# Fitting a minibinder to a Bacteroidales peptidase

A tryptophan projected from one helix of the target, a Bacteroidales peptidase, and both helices of the starting 64-residue minibinder gathered around it. The binder's tail ran on to a separate hydrophobic pocket.

Target sequence: MKYNDEEDKCYGIAGMAIGISIWNGEDLLYQIDIDDDEHGYISFTPDYYFSGNPAVSPVESWHATLKHYQMTVGMLIANLFCRNLPAGKPTQYADAKKAIFSTVADEGKRTCQLDDDEIRSMFQETFNYLEQVFRNPSVRKIAHEFAQHLKDSRRLSHYEVKQLLGMISED

Starting binder: MSDSLKSFKDLISEYRDDPDSFIDRITQGSDDDDDRERVLERIEKFVEKHDDSFGSGRFRRLRF

Folding the sequences together gives this model.
């Protein structure tokens, strides 16, 4: 991911945390460190990369890969929508949307055995869905709070990420 | 925990997407012999291209 500045980075990361939660992946986020330019700002648990054993359970492994693909596409699109919150209206999506699609289309063909129509349909559906999600004022408020907290704290542990997303039970 | 944090958990649960809906669309043709054969061929190619359990090429070059 290439960010314009620190505010853009914090909103992009907040967007990905929100996006992964929509596809039930919040437990896959291990840590966030906005100063880790070397390894990336988000680290995942090993389970994020696990697809089962294709030699033993080919159907289950393929299904896990498809779920991971959709979840990751959702994270990239949520990154885009969240980065546009400080700028106001989302009138400059076209170039960024095409860049994301190009990235995910290649992966969908190579690792998921998806055809062009399947990829385009899933991408457009995910894009439209997340557009609705980020139009919700409560989602926007949480995105602003997440981004601001991240900018102040610089690093979030697994538990801190879940707390900000409201995934940890009270007392 | 603040009311806004609690509201996010409830709100996101309303937006959670069914992960099986995408899979169902990709595999929905398996009720027909020709469609089932096509799905099996895709799974066979998937297995052929994946040589470990950690899903080679799963956006591994993309840093987040």
């Amino acid at each position: 991911m290439k960010y314009n500045d620190e505010e853009d980075k914090c909103y992009g990361i907040a967007g990905m945390a929100i996006g992964i939660s929509i596809w039930n992946g919040e437990d896959l986020l291990y840590q966030i460190d906005i100063d880790d330019d070397e390894h990336g700002y988000i680290s995942f648990t090993p389970d994020y990369y696990f697809s089962g054993n294709p030699a033993v359970s080919p159907v289950e492994s393929w299904h896990a890969t498809l779920k991971h693909y959709q979840m990751t596409v959702g994270m990239l699109i949520a990154n885009l929508f969240c980065r546009n919150l400080p700028a106001g209206k989302p009138t400059q999506y076209a170039d960024a949307k095409k860049a994301i699609f190009s990235t995910v289309a290649d992966e969908g063909k190579r690792t998921c055995q998806l055809d062009d129509d399947e990829i385009r349909s899933m991408f457009q559906e995910t894009f439209n869905y997340l557009e609705q999600v980020f139009r919700n004022p409560s989602v926007r408020k949480i995105a602003h709070e997440f981004a601001q907290h991240l900018k102040d704290s610089r690093r979030l542990s697994h538990y801190e990420v879940k707390q900000l997303l409201g995934m940890i039970s009270e007392d | 925990m603040s009311d806004s944090l609690k509201s996010f958990k409830d709100l996101i649960s309303e937006y959670r997407d069914d992960p099986d809906s995408f899979i169902d669309r990709i595999t929905q043709g398996s009720d027909d012999d020709d469609d089932r054969e096509r799905v099996l061929e895709r799974i066979e190619k998937f297995v052929e291209k994946h040589d470990d359990s950690f899903g080679s090429g799963r956006f591994r070059r993309l840093r987040f």

All structures and outcomes here are computed predictions, untested by experiment. Each variant was compared with the parent sequence, the best design up to that point. Changes always refer to binder residues.

## E14A, D20N and R42I

E14A, D20N and R42I left the prediction essentially unchanged and were not kept. On the second helix, isoleucine still touched the tryptophan, target W62, but lost arginine's bonds to target Q113 and E118. The other two changes, in the first helix, contributed little contact.

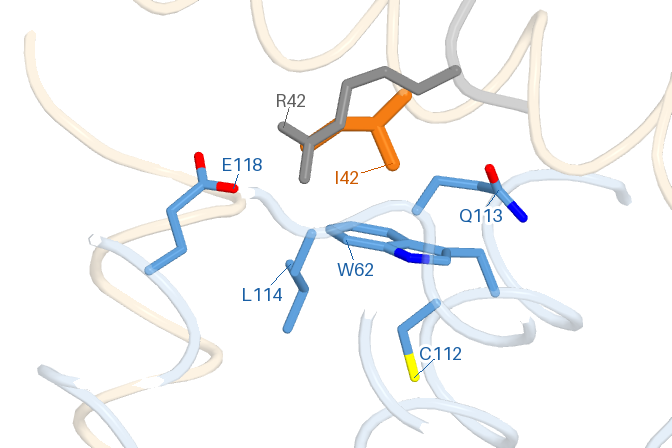
R42I near target W62, Q113 and E118, with the old side chain gray, the new one orange and target residues blue. In every panel, a dashed line is a polar contact in that particular model; the text goes by what most predictions agree on, which may be fewer bonds.

## H50Y, R61V and L62R

The calculation favored H50Y, R61V and L62R, which entered the parent sequence. All lay in the tail. Tyrosine left target T111 for P54 and a hydrogen bond with S51, valine reached target Y49, and arginine formed a salt bridge with target E107. Any of these could have helped.

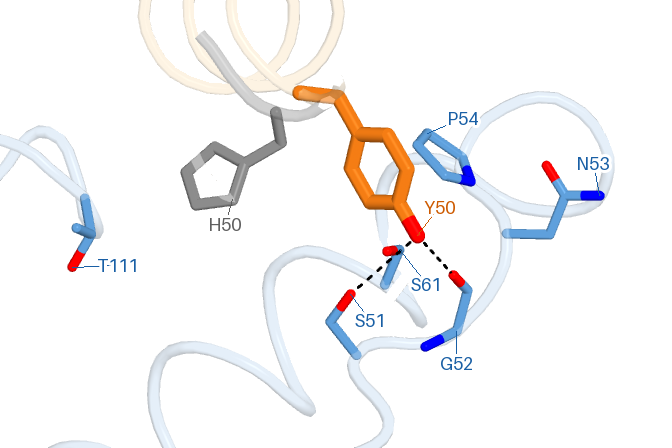
H50Y with target S51, P54 and T111.

## Y15I, P19T and R60E

Y15I, P19T and R60E outperformed the parent sequence in silico by a wide margin and were carried forward. Isoleucine gave up tyrosine's hydrogen bonds but met target I22 and W23, a suitably nonpolar surface. Threonine hydrogen-bonded to W23, while the tail's glutamate only grazed the target. The binder also repositioned, so the gain may reflect a better overall seating of its first helix.

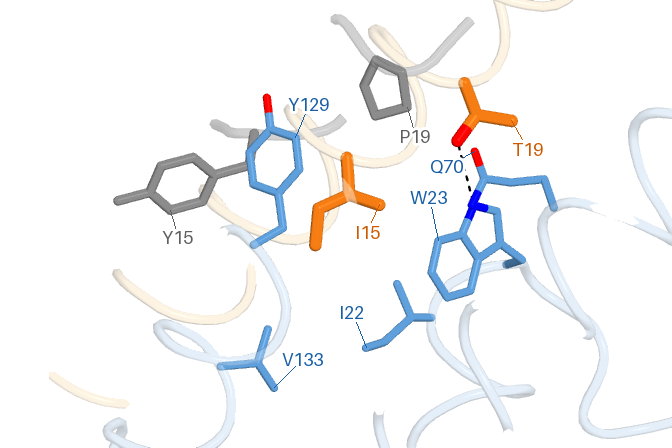
Y15I and P19T by target I22, W23 and Y129, with the old binder laid onto the new pose.

## F8L and I43L

F8L and I43L were predicted to stabilize the complex and joined the parent sequence. The smaller residue 8 kept target V139 but lost V133 and I168. On the second helix, L43 extended beyond target W62 to P58 and V59. Its shape may have suited that hydrophobic patch, though neither change was tried alone.

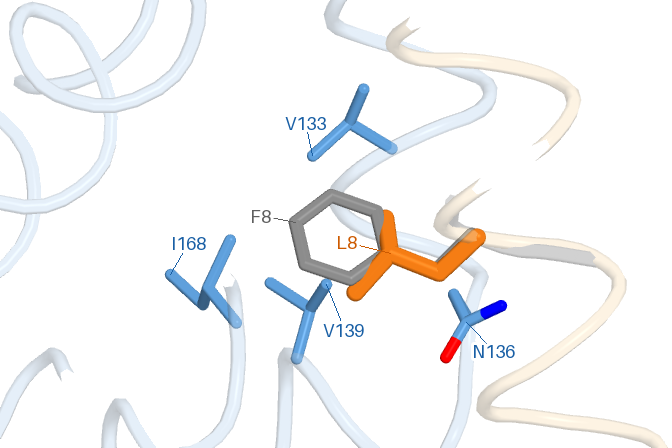
F8L among target V133, V139 and I168.

## G29P, R42K and F64L

The calculation was indifferent to G29P, R42K and F64L, so the parent sequence stood. Proline stayed clear of the target. Lysine preserved the salt bridge to target E118 and added D115. The terminal leucine still touched target M16 and L76 but lost backbone pairing with target Y41 and I42.

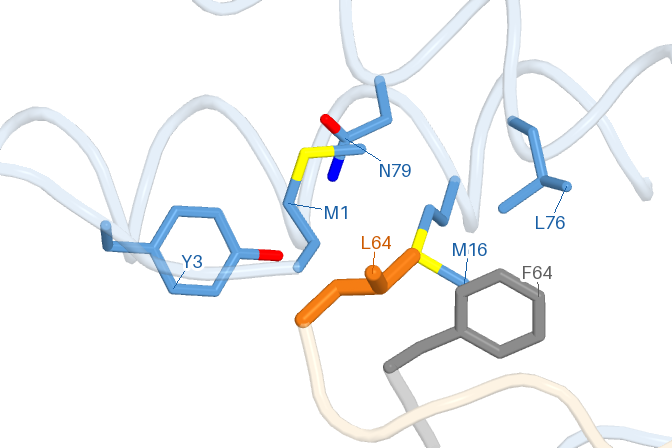
F64L near target M1, Y3, M16 and L76, with the old binder laid onto the new pose.

## K9Y and I15M

K9Y with I15M performed on par in silico and was set aside. Tyrosine traded a salt bridge with target D171 for contacts with M167. Methionine retained target I22, W23 and Y129 and added L130, suggesting that this surface accepted more than one aliphatic shape.

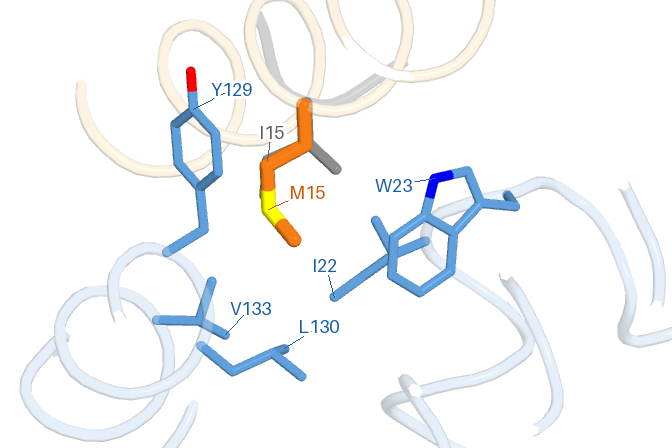
I15M with target I22, W23, Y129 and L130.

## V39I and K45P

V39I and K45P were disfavored by the calculation and dropped. Isoleucine touched target W62 more fully, and proline still met target Q113. These contacts do not explain the decline, but proline lacks a backbone NH and may have strained the second helix.

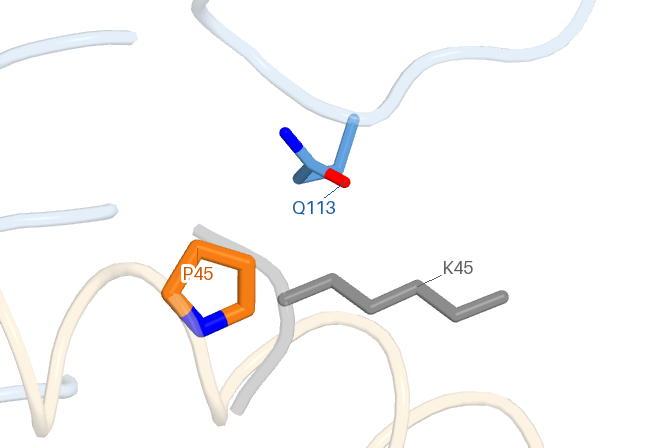
K45P beside target Q113.

## T19V and L43K

The pair T19V and L43K underperformed in silico and was discarded. Valine resembles threonine but has no hydroxyl, and the hydrogen bond to target W23 disappeared. Lysine kept target W62 but lost P58 and V59, plausibly because a charged residue suited that patch poorly.

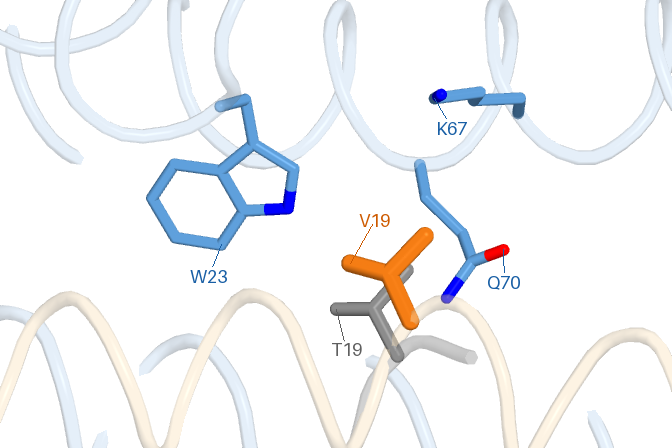
T19V near target W23 and Q70.

## F59L and E60S

F59L and E60S made no appreciable difference to the prediction and were not adopted. Leucine left phenylalanine's site around target Y49, F50 and H68 for E107. Serine lost the salt bridge that binder E60 had by then formed with target R110. Both losses appeared tolerable.

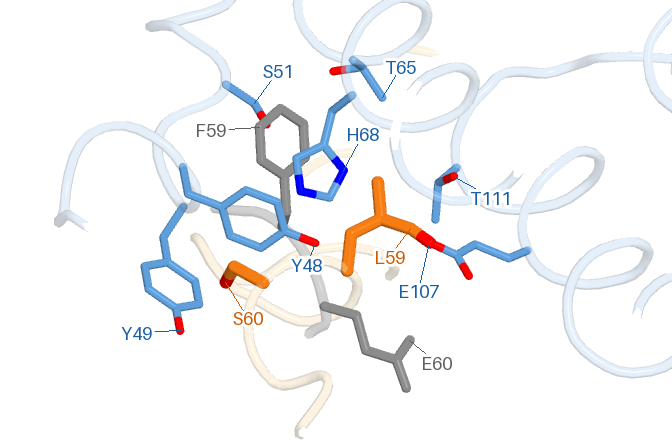
F59L and E60S near target Y49, H68 and E107.

## D52S, F59Y and F64W

With D52S, F59Y and F64W, the calculation showed no preference, and the parent sequence remained. Residue 52 stayed off the target, and tyrosine touched only target Y49. Tryptophan occupied the pocket of target M16, F44, M75 and L76, which apparently had room for a larger ring.

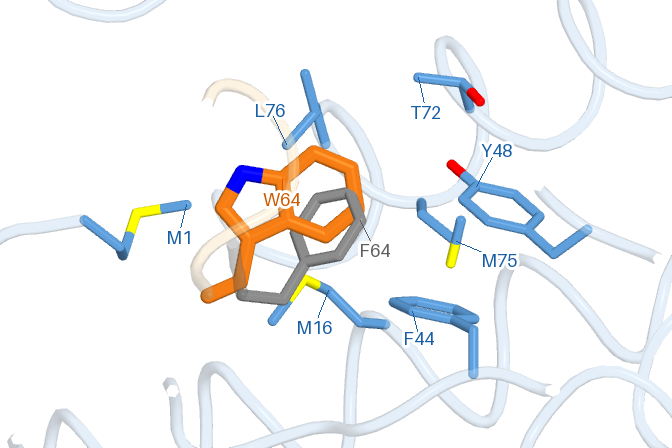
F64W among target M16, F44, M75 and L76.

## I23V, F46L and F59M

I23V, F46L and F59M were predicted to destabilize the complex and were rejected. Valine kept isoleucine's partners, whereas leucine held target W62 but lost S61 and T65. Methionine retained only target S51 and T65, and binder F64 lost its backbone pairing. Since other replacements at 59 were tolerated, reduced bulk on the helices is a plausible cause.

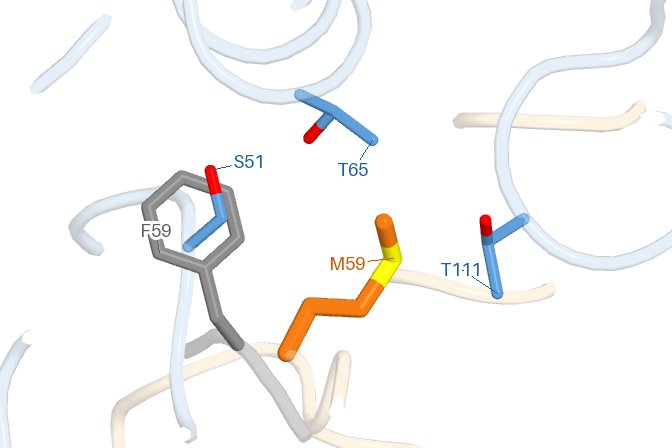
F59M by target S51 and T65, with the old binder laid onto the new pose.

## R16Q and V61L

R16Q and V61L matched the parent sequence in silico without replacing it. Glutamine kept a hydrogen bond to the backbone of target I22 but lost those to S21 and N24. Leucine moved off target Y49. Arginine's full network therefore seemed dispensable.

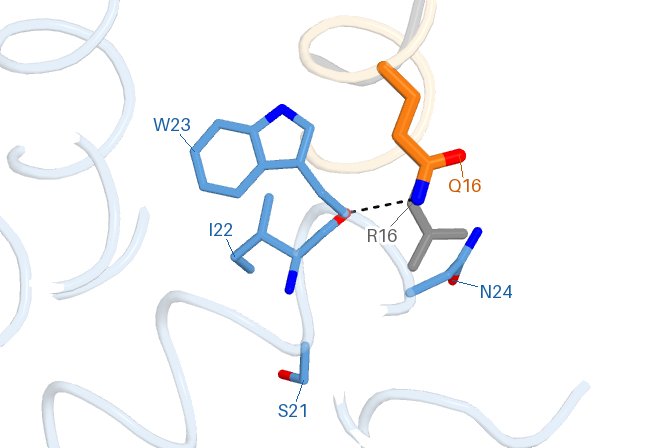
R16Q with target S21, I22 and N24.

## D52Y and F59L

Neither favored nor disfavored, D52Y with F59L was left behind. Tyrosine gained contacts with target N53 and P54, and leucine this time settled near target T72, T103 and E107. The tail seemed to have several comparable arrangements.

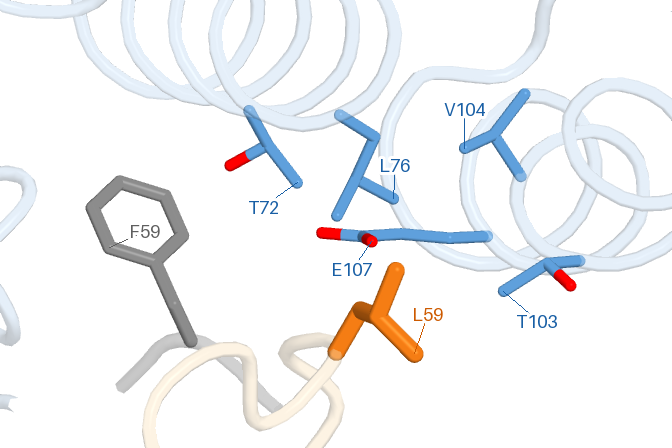
F59L near target T72, T103 and E107, with the old binder laid onto the new pose.

## D33E, R58I and F64L

Predicted stability held level with D33E, R58I and F64L, which were not retained. Residue 33 remained away from the interface, and isoleucine reached target T111. Leucine kept target M16, M75 and L76 without the backbone pairing, again suggesting that an aromatic terminus was optional.

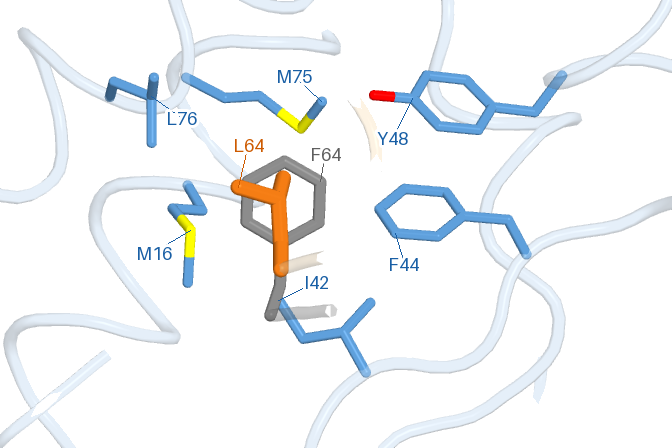
F64L with target M16, M75 and L76.

## R16Y, I23F and Y50R

The calculation strongly disfavored R16Y, I23F and Y50R, and they were abandoned. Tyrosine lost arginine's hydrogen bonds, while phenylalanine reached beyond target H63, L66 and K67 to Q70 and M122. Residue 50, by then out of steady contact, gained target P54 and S61. The binder moved, and its S4 lost target N136 and P137. Bulky rings may have displaced the first helix.

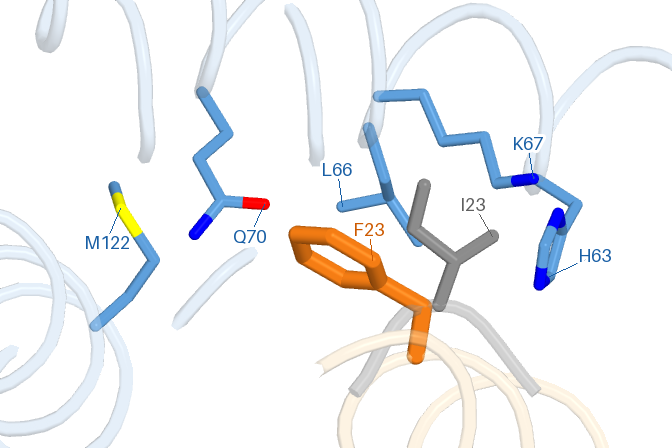
I23F among target H63, L66, K67, Q70 and M122.

## F22Y, R42S and F59L

F22Y, R42S and F59L underperformed in silico, leaving the parent sequence in place. Tyrosine bonded to the backbone of target E118 but lost L114. Serine gave up target Q113 and E118, and leucine kept part of phenylalanine's site. Earlier variants tolerated similar losses at 42 and 59, so suspicion falls on the added hydroxyl, serine's small size or the combination.

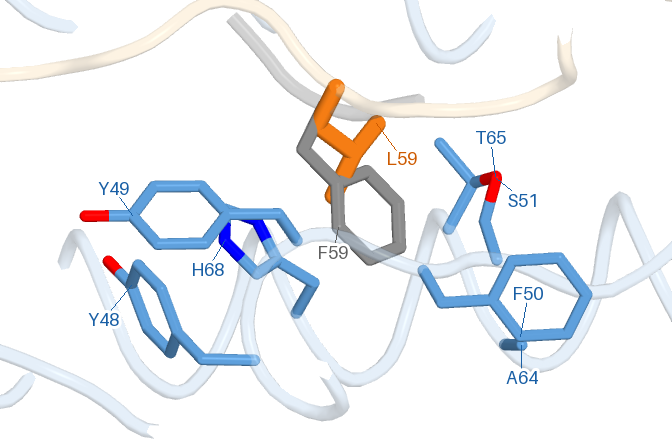
F59L near target Y49, S51 and H68.

## K45Q and R58S

K45Q and R58S were neutral in the calculation and went no further. Glutamine touched target Q113 as lysine had, and serine lost only a glancing contact with target Y49. Neither positive charge appeared necessary.

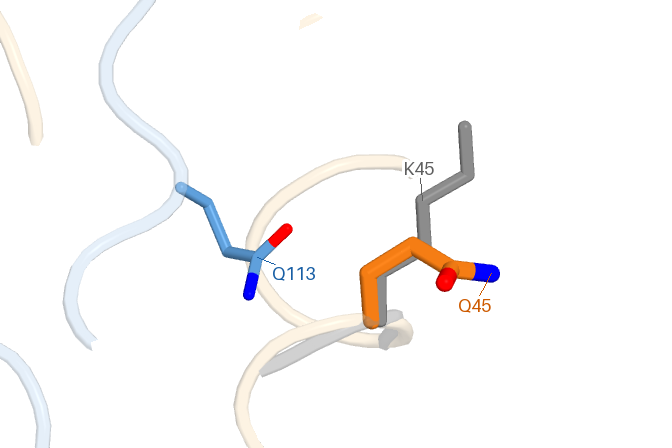
K45Q beside target Q113.

## F46I, Y50H and S56N

F46I, Y50H and S56N were predicted to weaken the complex and were not kept. Isoleucine stayed on target W62 but exchanged S61 and T65 for C112 and Q113. Histidine touched target P54, and residue 56 made no lasting contact. As with F46L, losing the flat ring may have mattered.

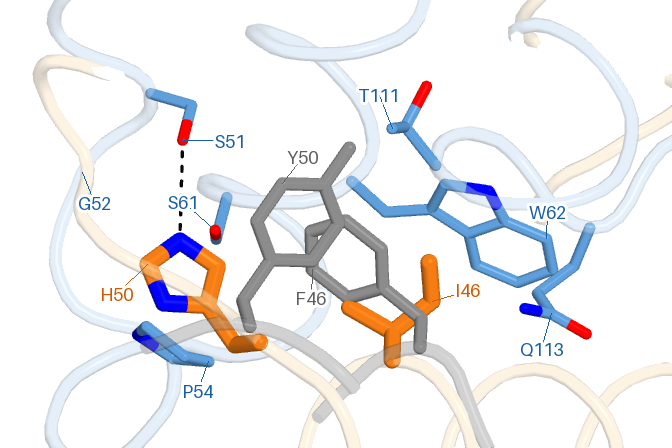
F46I and Y50H near target P54, S61, W62 and Q113.

## I26K, R38K and S56Y

The combination of I26K, R38K and S56Y was disfavored by the calculation and dropped. K26 gained a salt bridge to target E118 but lost W62 and L66. Residue 38 lost its bridges to target D115 and E118, and residue 56 stayed unengaged. The new charge pair apparently could not offset these losses.

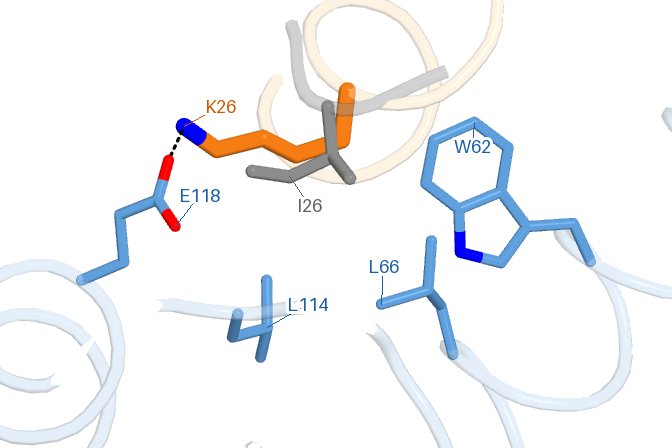
I26K with target W62, L66, L114 and E118.

## The resulting design

The best design combined F8L, Y15I, P19T, I43L, H50Y, R60E, R61V and L62R. It far outperformed the start in silico, with a confidently predicted interface.

Final binder: MSDSLKSLKDLISEIRDDTDSFIDRITQGSDDDDDRERVLERLEKFVEKYDDSFGSGRFEVRRF

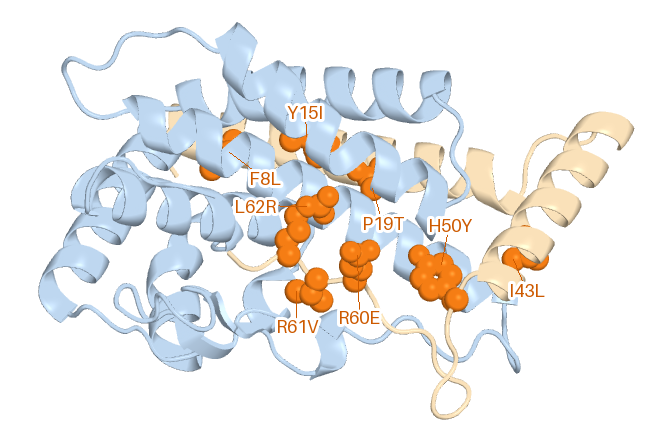
The final complex, with the target pale blue, the binder pale orange and side chains that differ from the start as orange spheres.

## What the target asks of a binder

Because changes came in groups, preferences at single positions remain inferences. The predictions favor a hydrophobic collar around target W62, built from binder I26, L43 and an aromatic F46, with F22 and a medium-sized I23 alongside. They favor an aliphatic residue at binder position 15 against target I22, W23 and Y129, and threonine at 19 to hydrogen-bond with W23.

At the edges, binder R38 and R42 complemented target D115 and E118, although the charge at 42 seemed optional. Binder R62 paired with target E107. The tail was permissive, accepting leucine, phenylalanine or tryptophan at 64 for the pocket around target M16 and L76.

The predictions argue against lysine at binder 26 or 43, smaller aliphatic residues at 46, proline within the second helix, and aromatic bulk introduced at 16 and 23 together.